Biochemist: The target is 4a-hydroxytetrahydrobiopterin dehydratase from Plasmodium.

Target sequence: MIIFDKNKINTLIPLWNYKIKENCYNYIERKIIFPSFSQAWKFMNEISEHNEKINHHCKYINDYNKVKIKIYTHTLKDITEKDIKLANIIDDTLKNYDHEIKKEKTINK

Starting minibinder: MARLSEQAEEYERVTSKLAKELGKTADDVQEAFMEILDEEMDKGNDAFIKANDDELKEFAIKWFKENQ

Here is the predicted structure of the unmutated complex.
């Protein structure tokens, strides 16, 4: 079982942000803005089918047209290959949707 | 768990009004709402989802104070 660090995550899934919830768990996160609530809803439903197929789930936070997705392996409180696989499925699915990428600012000023 | 809105204009109106009242941008308020919702979901608390405008303002004030 492989635990993925920030550098590997930035290489493998560059649209995702590595995050630490101090004293709790490490996770990856992606923020997405859709043209409408209807599109956000459709997207979340499509990914939910993938969650069931691979038996690996994520947290969806949705307010109107904005969606934030958090992924980690709960038993390890960290990021594994299952999380990377799901992140890639989500990235591939998003290719079929109009959306804005919302990524937190980095050191590149 | 999602904060469902059938009225895009209502979402924009509320977040813009709060932004003006709090000296923030609408984008700042919308981002705060996402983070509050995330935390409330972890607690299993539905108060934010059921919040009226005054309660939303109090949530935002608390969040900005704690996350300066």
């Amino acid at each position: 079982m492989i635990i993925f660090d920030k550098n590997k995550i930035n290489t493998l899934i560059p649209l995702w942000n590595y995050k630490i919830k101090e004293n709790c768990y490490n996770y990856i996160e992606r923020k997405i803005i859709f043209p409408s609530f209807s599109q956000a809803w459709k997207f979340m439903n499509e990914i939910s089918e993938h969650n069931e197929k691979i038996n690996h789930h994520c947290k969806y936070i949705n307010d109107y047209n904005k969606v934030k997705i958090k992924i980690y392996t709960h038993t390890l409180k960290d990021i594994t290959e299952k999380d990377i696989k799901l992140a890639n499925i989500i990235d591939d699915t998003l290719k079929n949707y109009d959306h804005e990428i919302k990524k937190e600012k980095t050191i590149n000023k | 768990m999602a904060r469902l809105s059938e009225q895009a204009e209502e979402y924009e109106r509320v977040t813009s009004k709060l932004a003006k009242e709090l000296g923030k941008t609408a984008d700042d308020v919308q981002e705060a709402f996402m983070e509050i919702l995330d935390e409330e979901m972890d607690k299993g608390n539905d108060a934010f989802i059921k919040a009226n405008d005054d309660e939303l303002k109090e949530f935002a004030i608390k969040w900005f104070k704690e996350n300066q």

Structural biologist: Every structure and binding outcome here is computed, not measured.

Biochemist: What does Asp42Val do, in the binder's second helix?

Structural biologist: It is predicted to diminish binding. Asp42 forms salt bridges with target Lys21 and Lys59. The variant cannot be placed reliably, but valine has no charge to offer those lysines, which probably explains the loss.

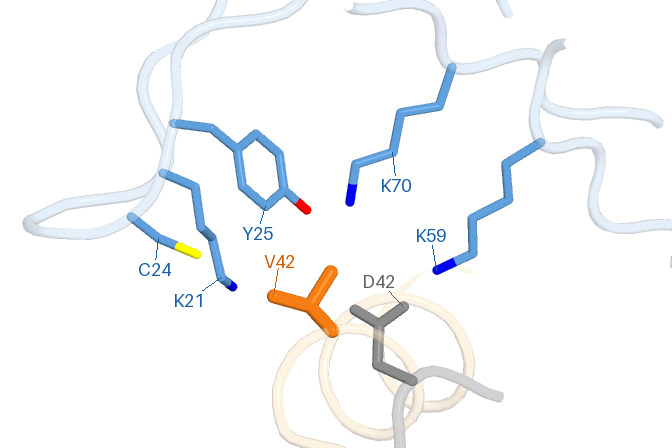
Asp42Val near target Lys21 and Lys59, with the old side chain gray, the new one orange and target residues blue. In every panel, a dashed line is a polar contact in that particular model; the discussion ignores those that don't recur across predictions.

Biochemist: And Met34Tyr, on the same helix?

Structural biologist: It is inferior by the score. Met34 nestles against target Ile61, Asp63, Lys66, Val67 and Lys68. A rigid ring may fit there less well than flexible methionine, though the variant's placement is uncertain.

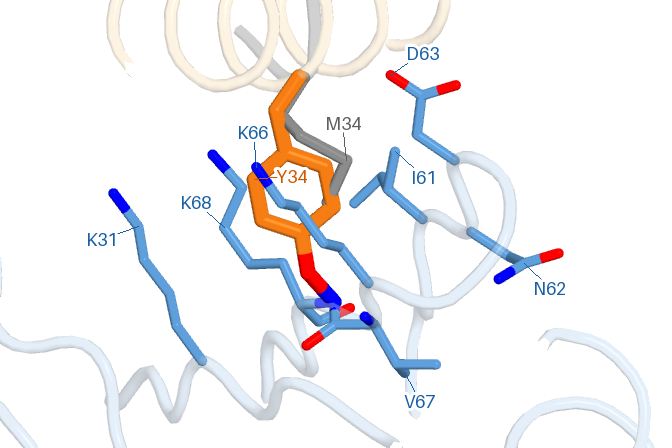
Met34Tyr with target Ile61, Asp63, Lys66, Val67 and Lys68.

Biochemist: How does Glu31Trp fare?

Structural biologist: It scores about level, so the starting design remains the template, the design each change is made on. A salt bridge to target Lys31 gives way to packing against Lys31, Ile33, Lys66 and Lys102. The binder shifts, and its Tyr11 and Leu37 lose contact with target Tyr64 and Ile61, respectively. Gains and losses may cancel.

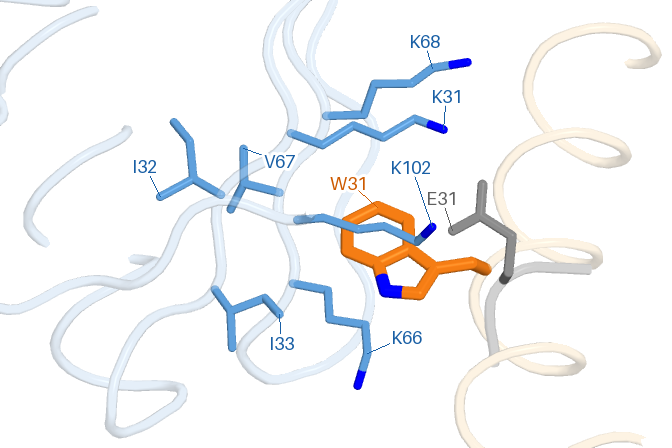
Glu31Trp with target Lys31, Ile33, Lys66 and Lys102.

Biochemist: What about Asp38Lys?

Structural biologist: That change is predicted to diminish binding. Asp38 pairs with target Lys59, Lys68 and Lys70, despite the target's acidic Glu29 nearby. No dependable arrangement emerges for the variant, but those lysines would plausibly repel another positive charge.

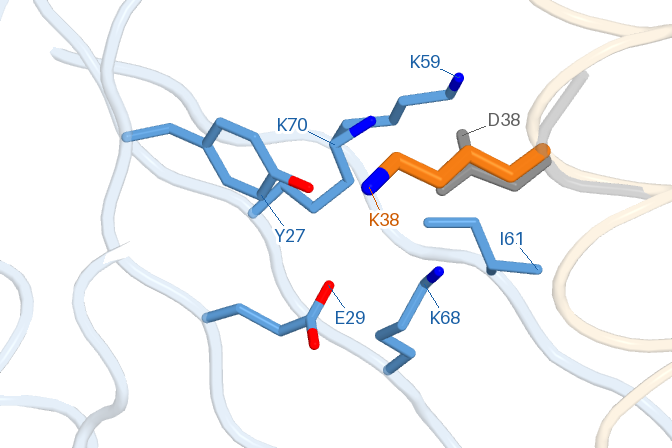
Asp38Lys laid onto the template's pose, near target Glu29, Lys59, Lys68 and Lys70.

Biochemist: And Leu37Glu?

Structural biologist: Predicted binding is essentially unchanged, and the template stays. Glutamate rests against target Ile61 as leucine does, perhaps through its methylene groups, while binder Asp42 gains a hydrogen bond to target Tyr25.

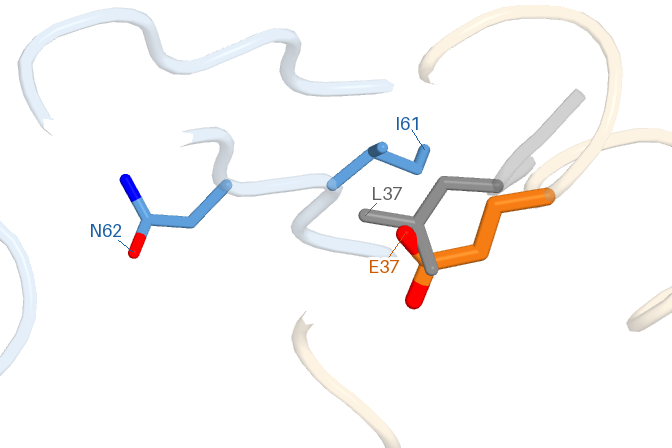
Leu37Glu beside target Ile61 and Asn62.

Biochemist: What happens with Gln7Asp, in the binder's N-terminal loop?

Structural biologist: It is superior by the score and becomes the template. Neither residue touches the target consistently, but neighboring binder Glu6 now lies against target Phe37. The benefit may be indirect, through the loop's shape.

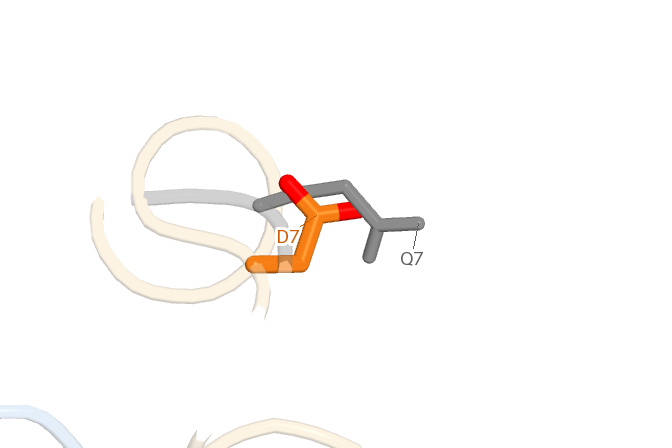
Gln7Asp, with no target residue close enough to draw.

Biochemist: How about Glu31Asp?

Structural biologist: It is predicted to diminish binding. In this template, Glu31 bridges to target Lys31 and Lys102. The shorter aspartate pairs with Lys66 and Lys102 instead, as binder Asp27 now does too. Those gains apparently fail to compensate for no longer reaching Lys31.

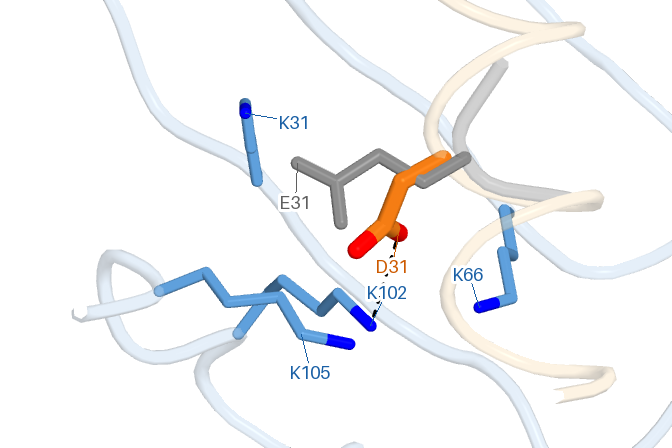
Glu31Asp among target Lys31, Lys66 and Lys102.

Biochemist: And Met41Val, farther along the second helix?

Structural biologist: It is far inferior by the score. Met41 leans on target Lys59. Valine is shorter and less suited to helices, either of which could matter, but the modelled complex is too uncertain to tell.

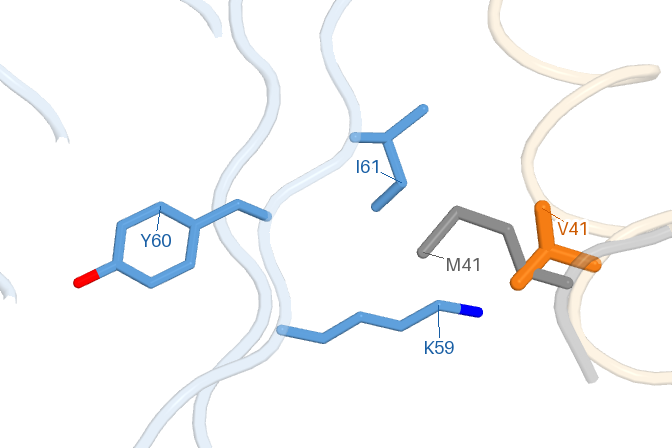
Met41Val near target Lys59, Tyr60 and Ile61.

Biochemist: What does Asp27Glu do, earlier in that helix?

Structural biologist: It is predicted to boost binding, and joins Gln7Asp in the template. The side chain lengthens and keeps its charge. Neither version holds a steady target contact at this step, so contacts leave the gain unexplained.

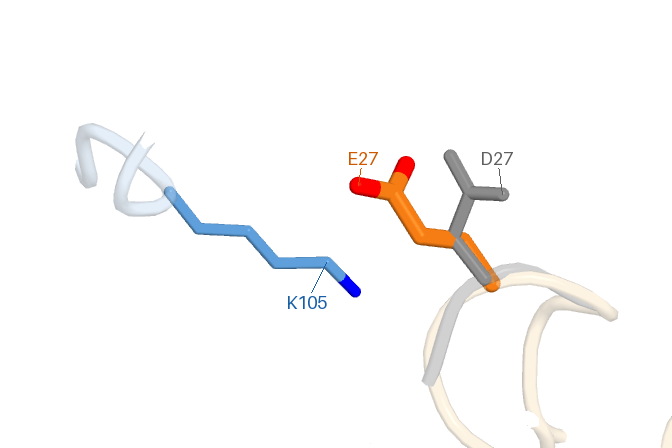
Asp27Glu near target Lys105.

Biochemist: Back in the loop, what about Glu6Gln?

Structural biologist: This change is predicted to diminish binding sharply. Glu6 lies against target Phe37, whereas glutamine finds no lasting partner. Their sizes are similar, so the charge may help position the loop.

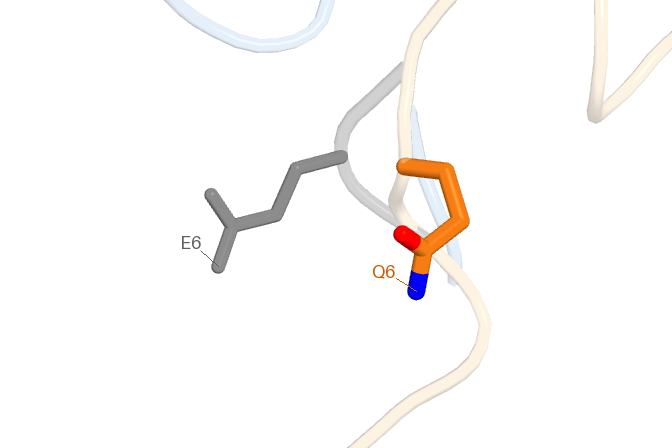
Glu6Gln, with the old binder laid onto the new pose and no target residue close enough to draw.

Biochemist: And Ser5Val, next door?

Structural biologist: By the score, it is inferior. Ser5 makes backbone hydrogen bonds with target Asp63 and Tyr64, while valine only grazes them and Phe37. Binder Arg3 gains a salt bridge to Asp63, apparently too little to replace those bonds.

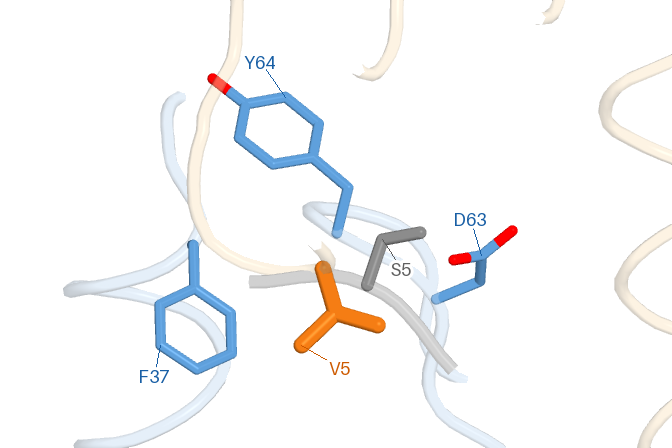
Ser5Val with target Phe37, Asp63 and Tyr64.

Biochemist: How does Glu27Tyr compare?

Structural biologist: It scores as far inferior to the template. Neither residue engages the target steadily, though binder Met34 loses its contact with target Asn62. Removing a negative charge near a lysine-rich surface may contribute.

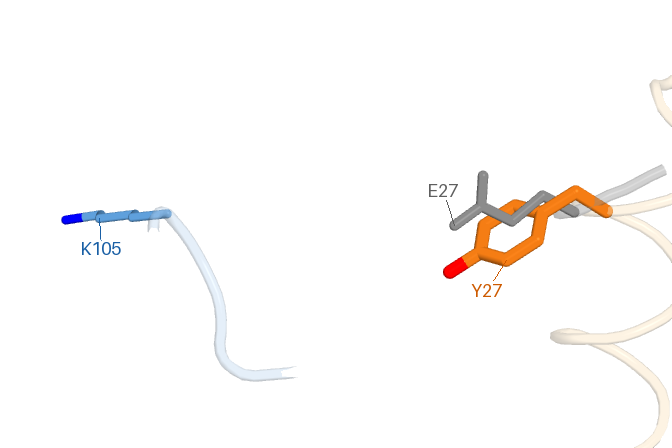
Glu27Tyr near target Lys105.

Biochemist: What about Met41Glu?

Structural biologist: It is predicted to diminish binding greatly. Glutamate still touches target Lys59 but forms no salt bridge, so the contacts explain little. Taken with valine, it suggests this position prefers a long, nonpolar side chain.

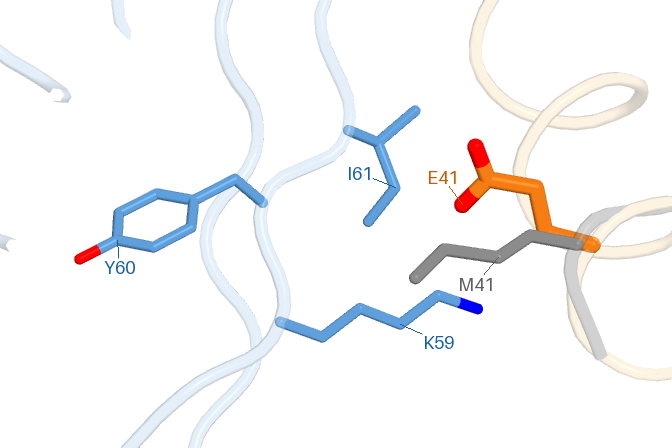
Met41Glu near target Lys59, Tyr60 and Ile61.

Biochemist: And Glu27Arg?

Structural biologist: That is far inferior by the score, with no trustworthy placement on the target. Glu27 has no persistent contact to lose, but reversing its charge could bring repulsion from the target's lysines.

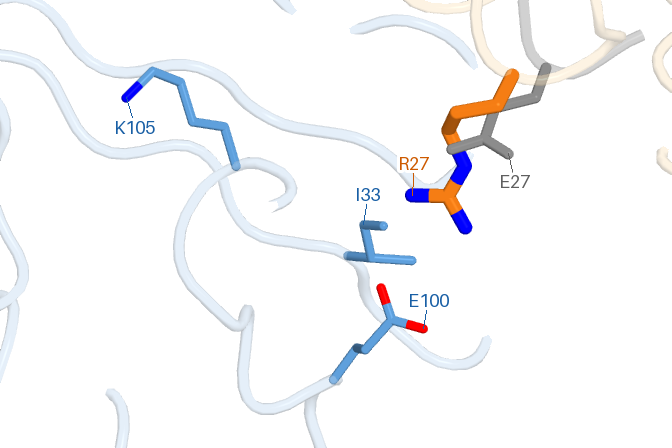
Glu27Arg with target Ile33, Glu100 and Lys105.

Biochemist: What does Glu27Trp do?

Structural biologist: It is predicted to diminish binding severely, and its contacts cannot be assigned reliably. Tyrosine, arginine and tryptophan all add bulk and remove the acid, so the two effects cannot be separated.

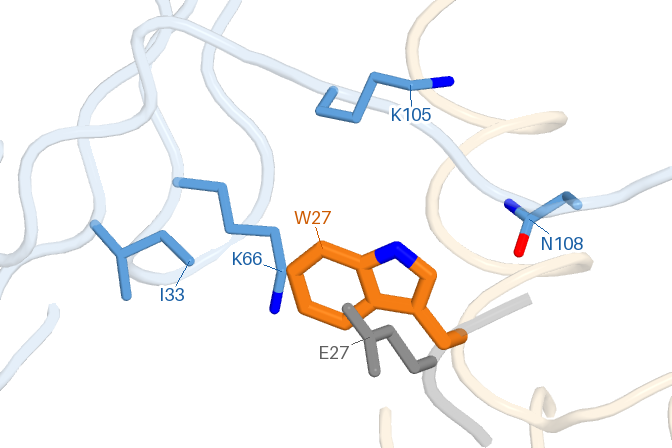
Glu27Trp with target Ile33, Lys66 and Lys105.

Biochemist: And Leu4Arg, in the loop?

Structural biologist: It is predicted to boost binding and enters the template. Arginine keeps leucine's backbone hydrogen bond with target Asn62 and its packing against Asp63, and adds a salt bridge to that aspartate. Binder Arg3 also gains a hydrogen bond to Asn62. A positive charge seems to suit this acidic spot.

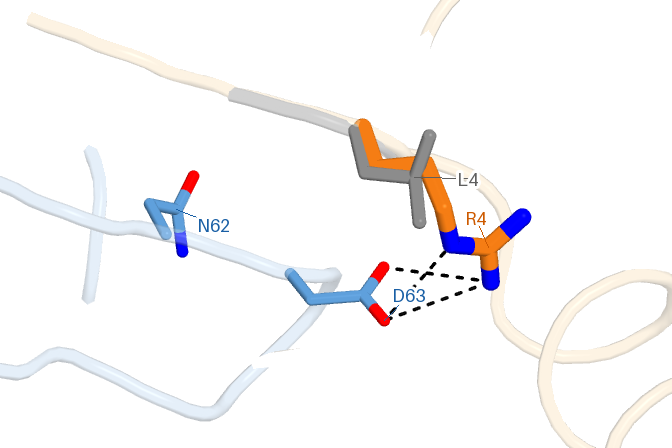
Leu4Arg beside target Asn62 and Asp63.

Biochemist: How does Ser5Phe fare?

Structural biologist: It is inferior by the score. Phenylalanine retains the backbone bonds to target Asp63 and Tyr64 and presses against Asp63. However, binder Arg4 loses its salt bridge and packing there, and trades its backbone bond with Asn62 for one with Asp63. The ring may be displacing its neighbor.

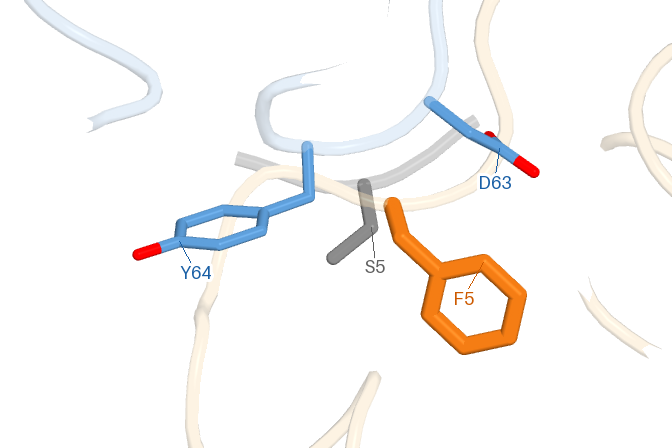
Ser5Phe beside target Asp63 and Tyr64.

Biochemist: Which design ranks highest overall?

Structural biologist: Leu4Arg/Gln7Asp/Asp27Glu, which is far superior to the start by the score and has a confidently predicted interface.

Its sequence: MARRSEDAEEYERVTSKLAKELGKTAEDVQEAFMEILDEEMDKGNDAFIKANDDELKEFAIKWFKENQ

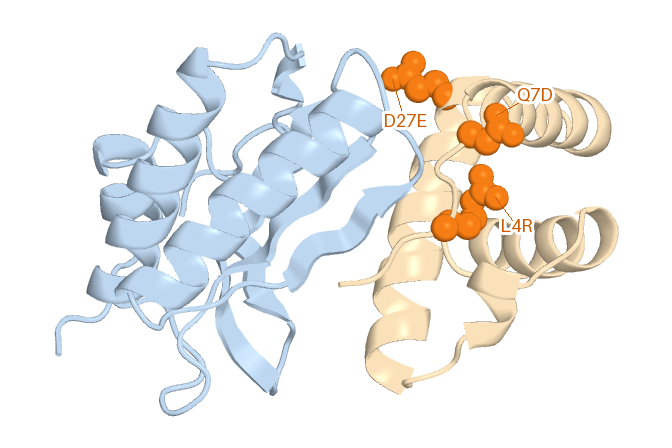
The whole final complex, with the target pale blue, the binder pale orange and side chains that differ from the start as orange spheres.

Biochemist: So what does this target want from a binder?

Structural biologist: The predictions favor an acidic helix with nonpolar anchors, lying against the target's lysine-rich strands. Binder Glu35 pairs with target Lys31 and Lys68, Asp38 with Lys59, Lys68 and Lys70, and Asp42 with Lys21 and Lys59. Glutamate is preferred to aspartate at binder positions 27 and 31, and Glu27 reaches target Lys102 in the final model. Methionine is favored at 34, on the patch around target Ile61, and at 41, although that residue shows no steady contact in the final complex. There is some latitude for tryptophan at 31 and glutamate at 37.

They also favor an N-terminal loop whose Ala2, Arg4 and Ser5 make backbone hydrogen bonds along target Tyr60, Asn62 and Tyr64. That loop does best with arginine at 4 for target Asp63, a small serine at 5, glutamate at 6 against target Phe37, and aspartate at 7.

The changes to avoid, by these predictions, are removing the acids at binder positions 6, 27, 38 and 42, enlarging Ser5, putting tyrosine at 34, and making residue 41 short or acidic.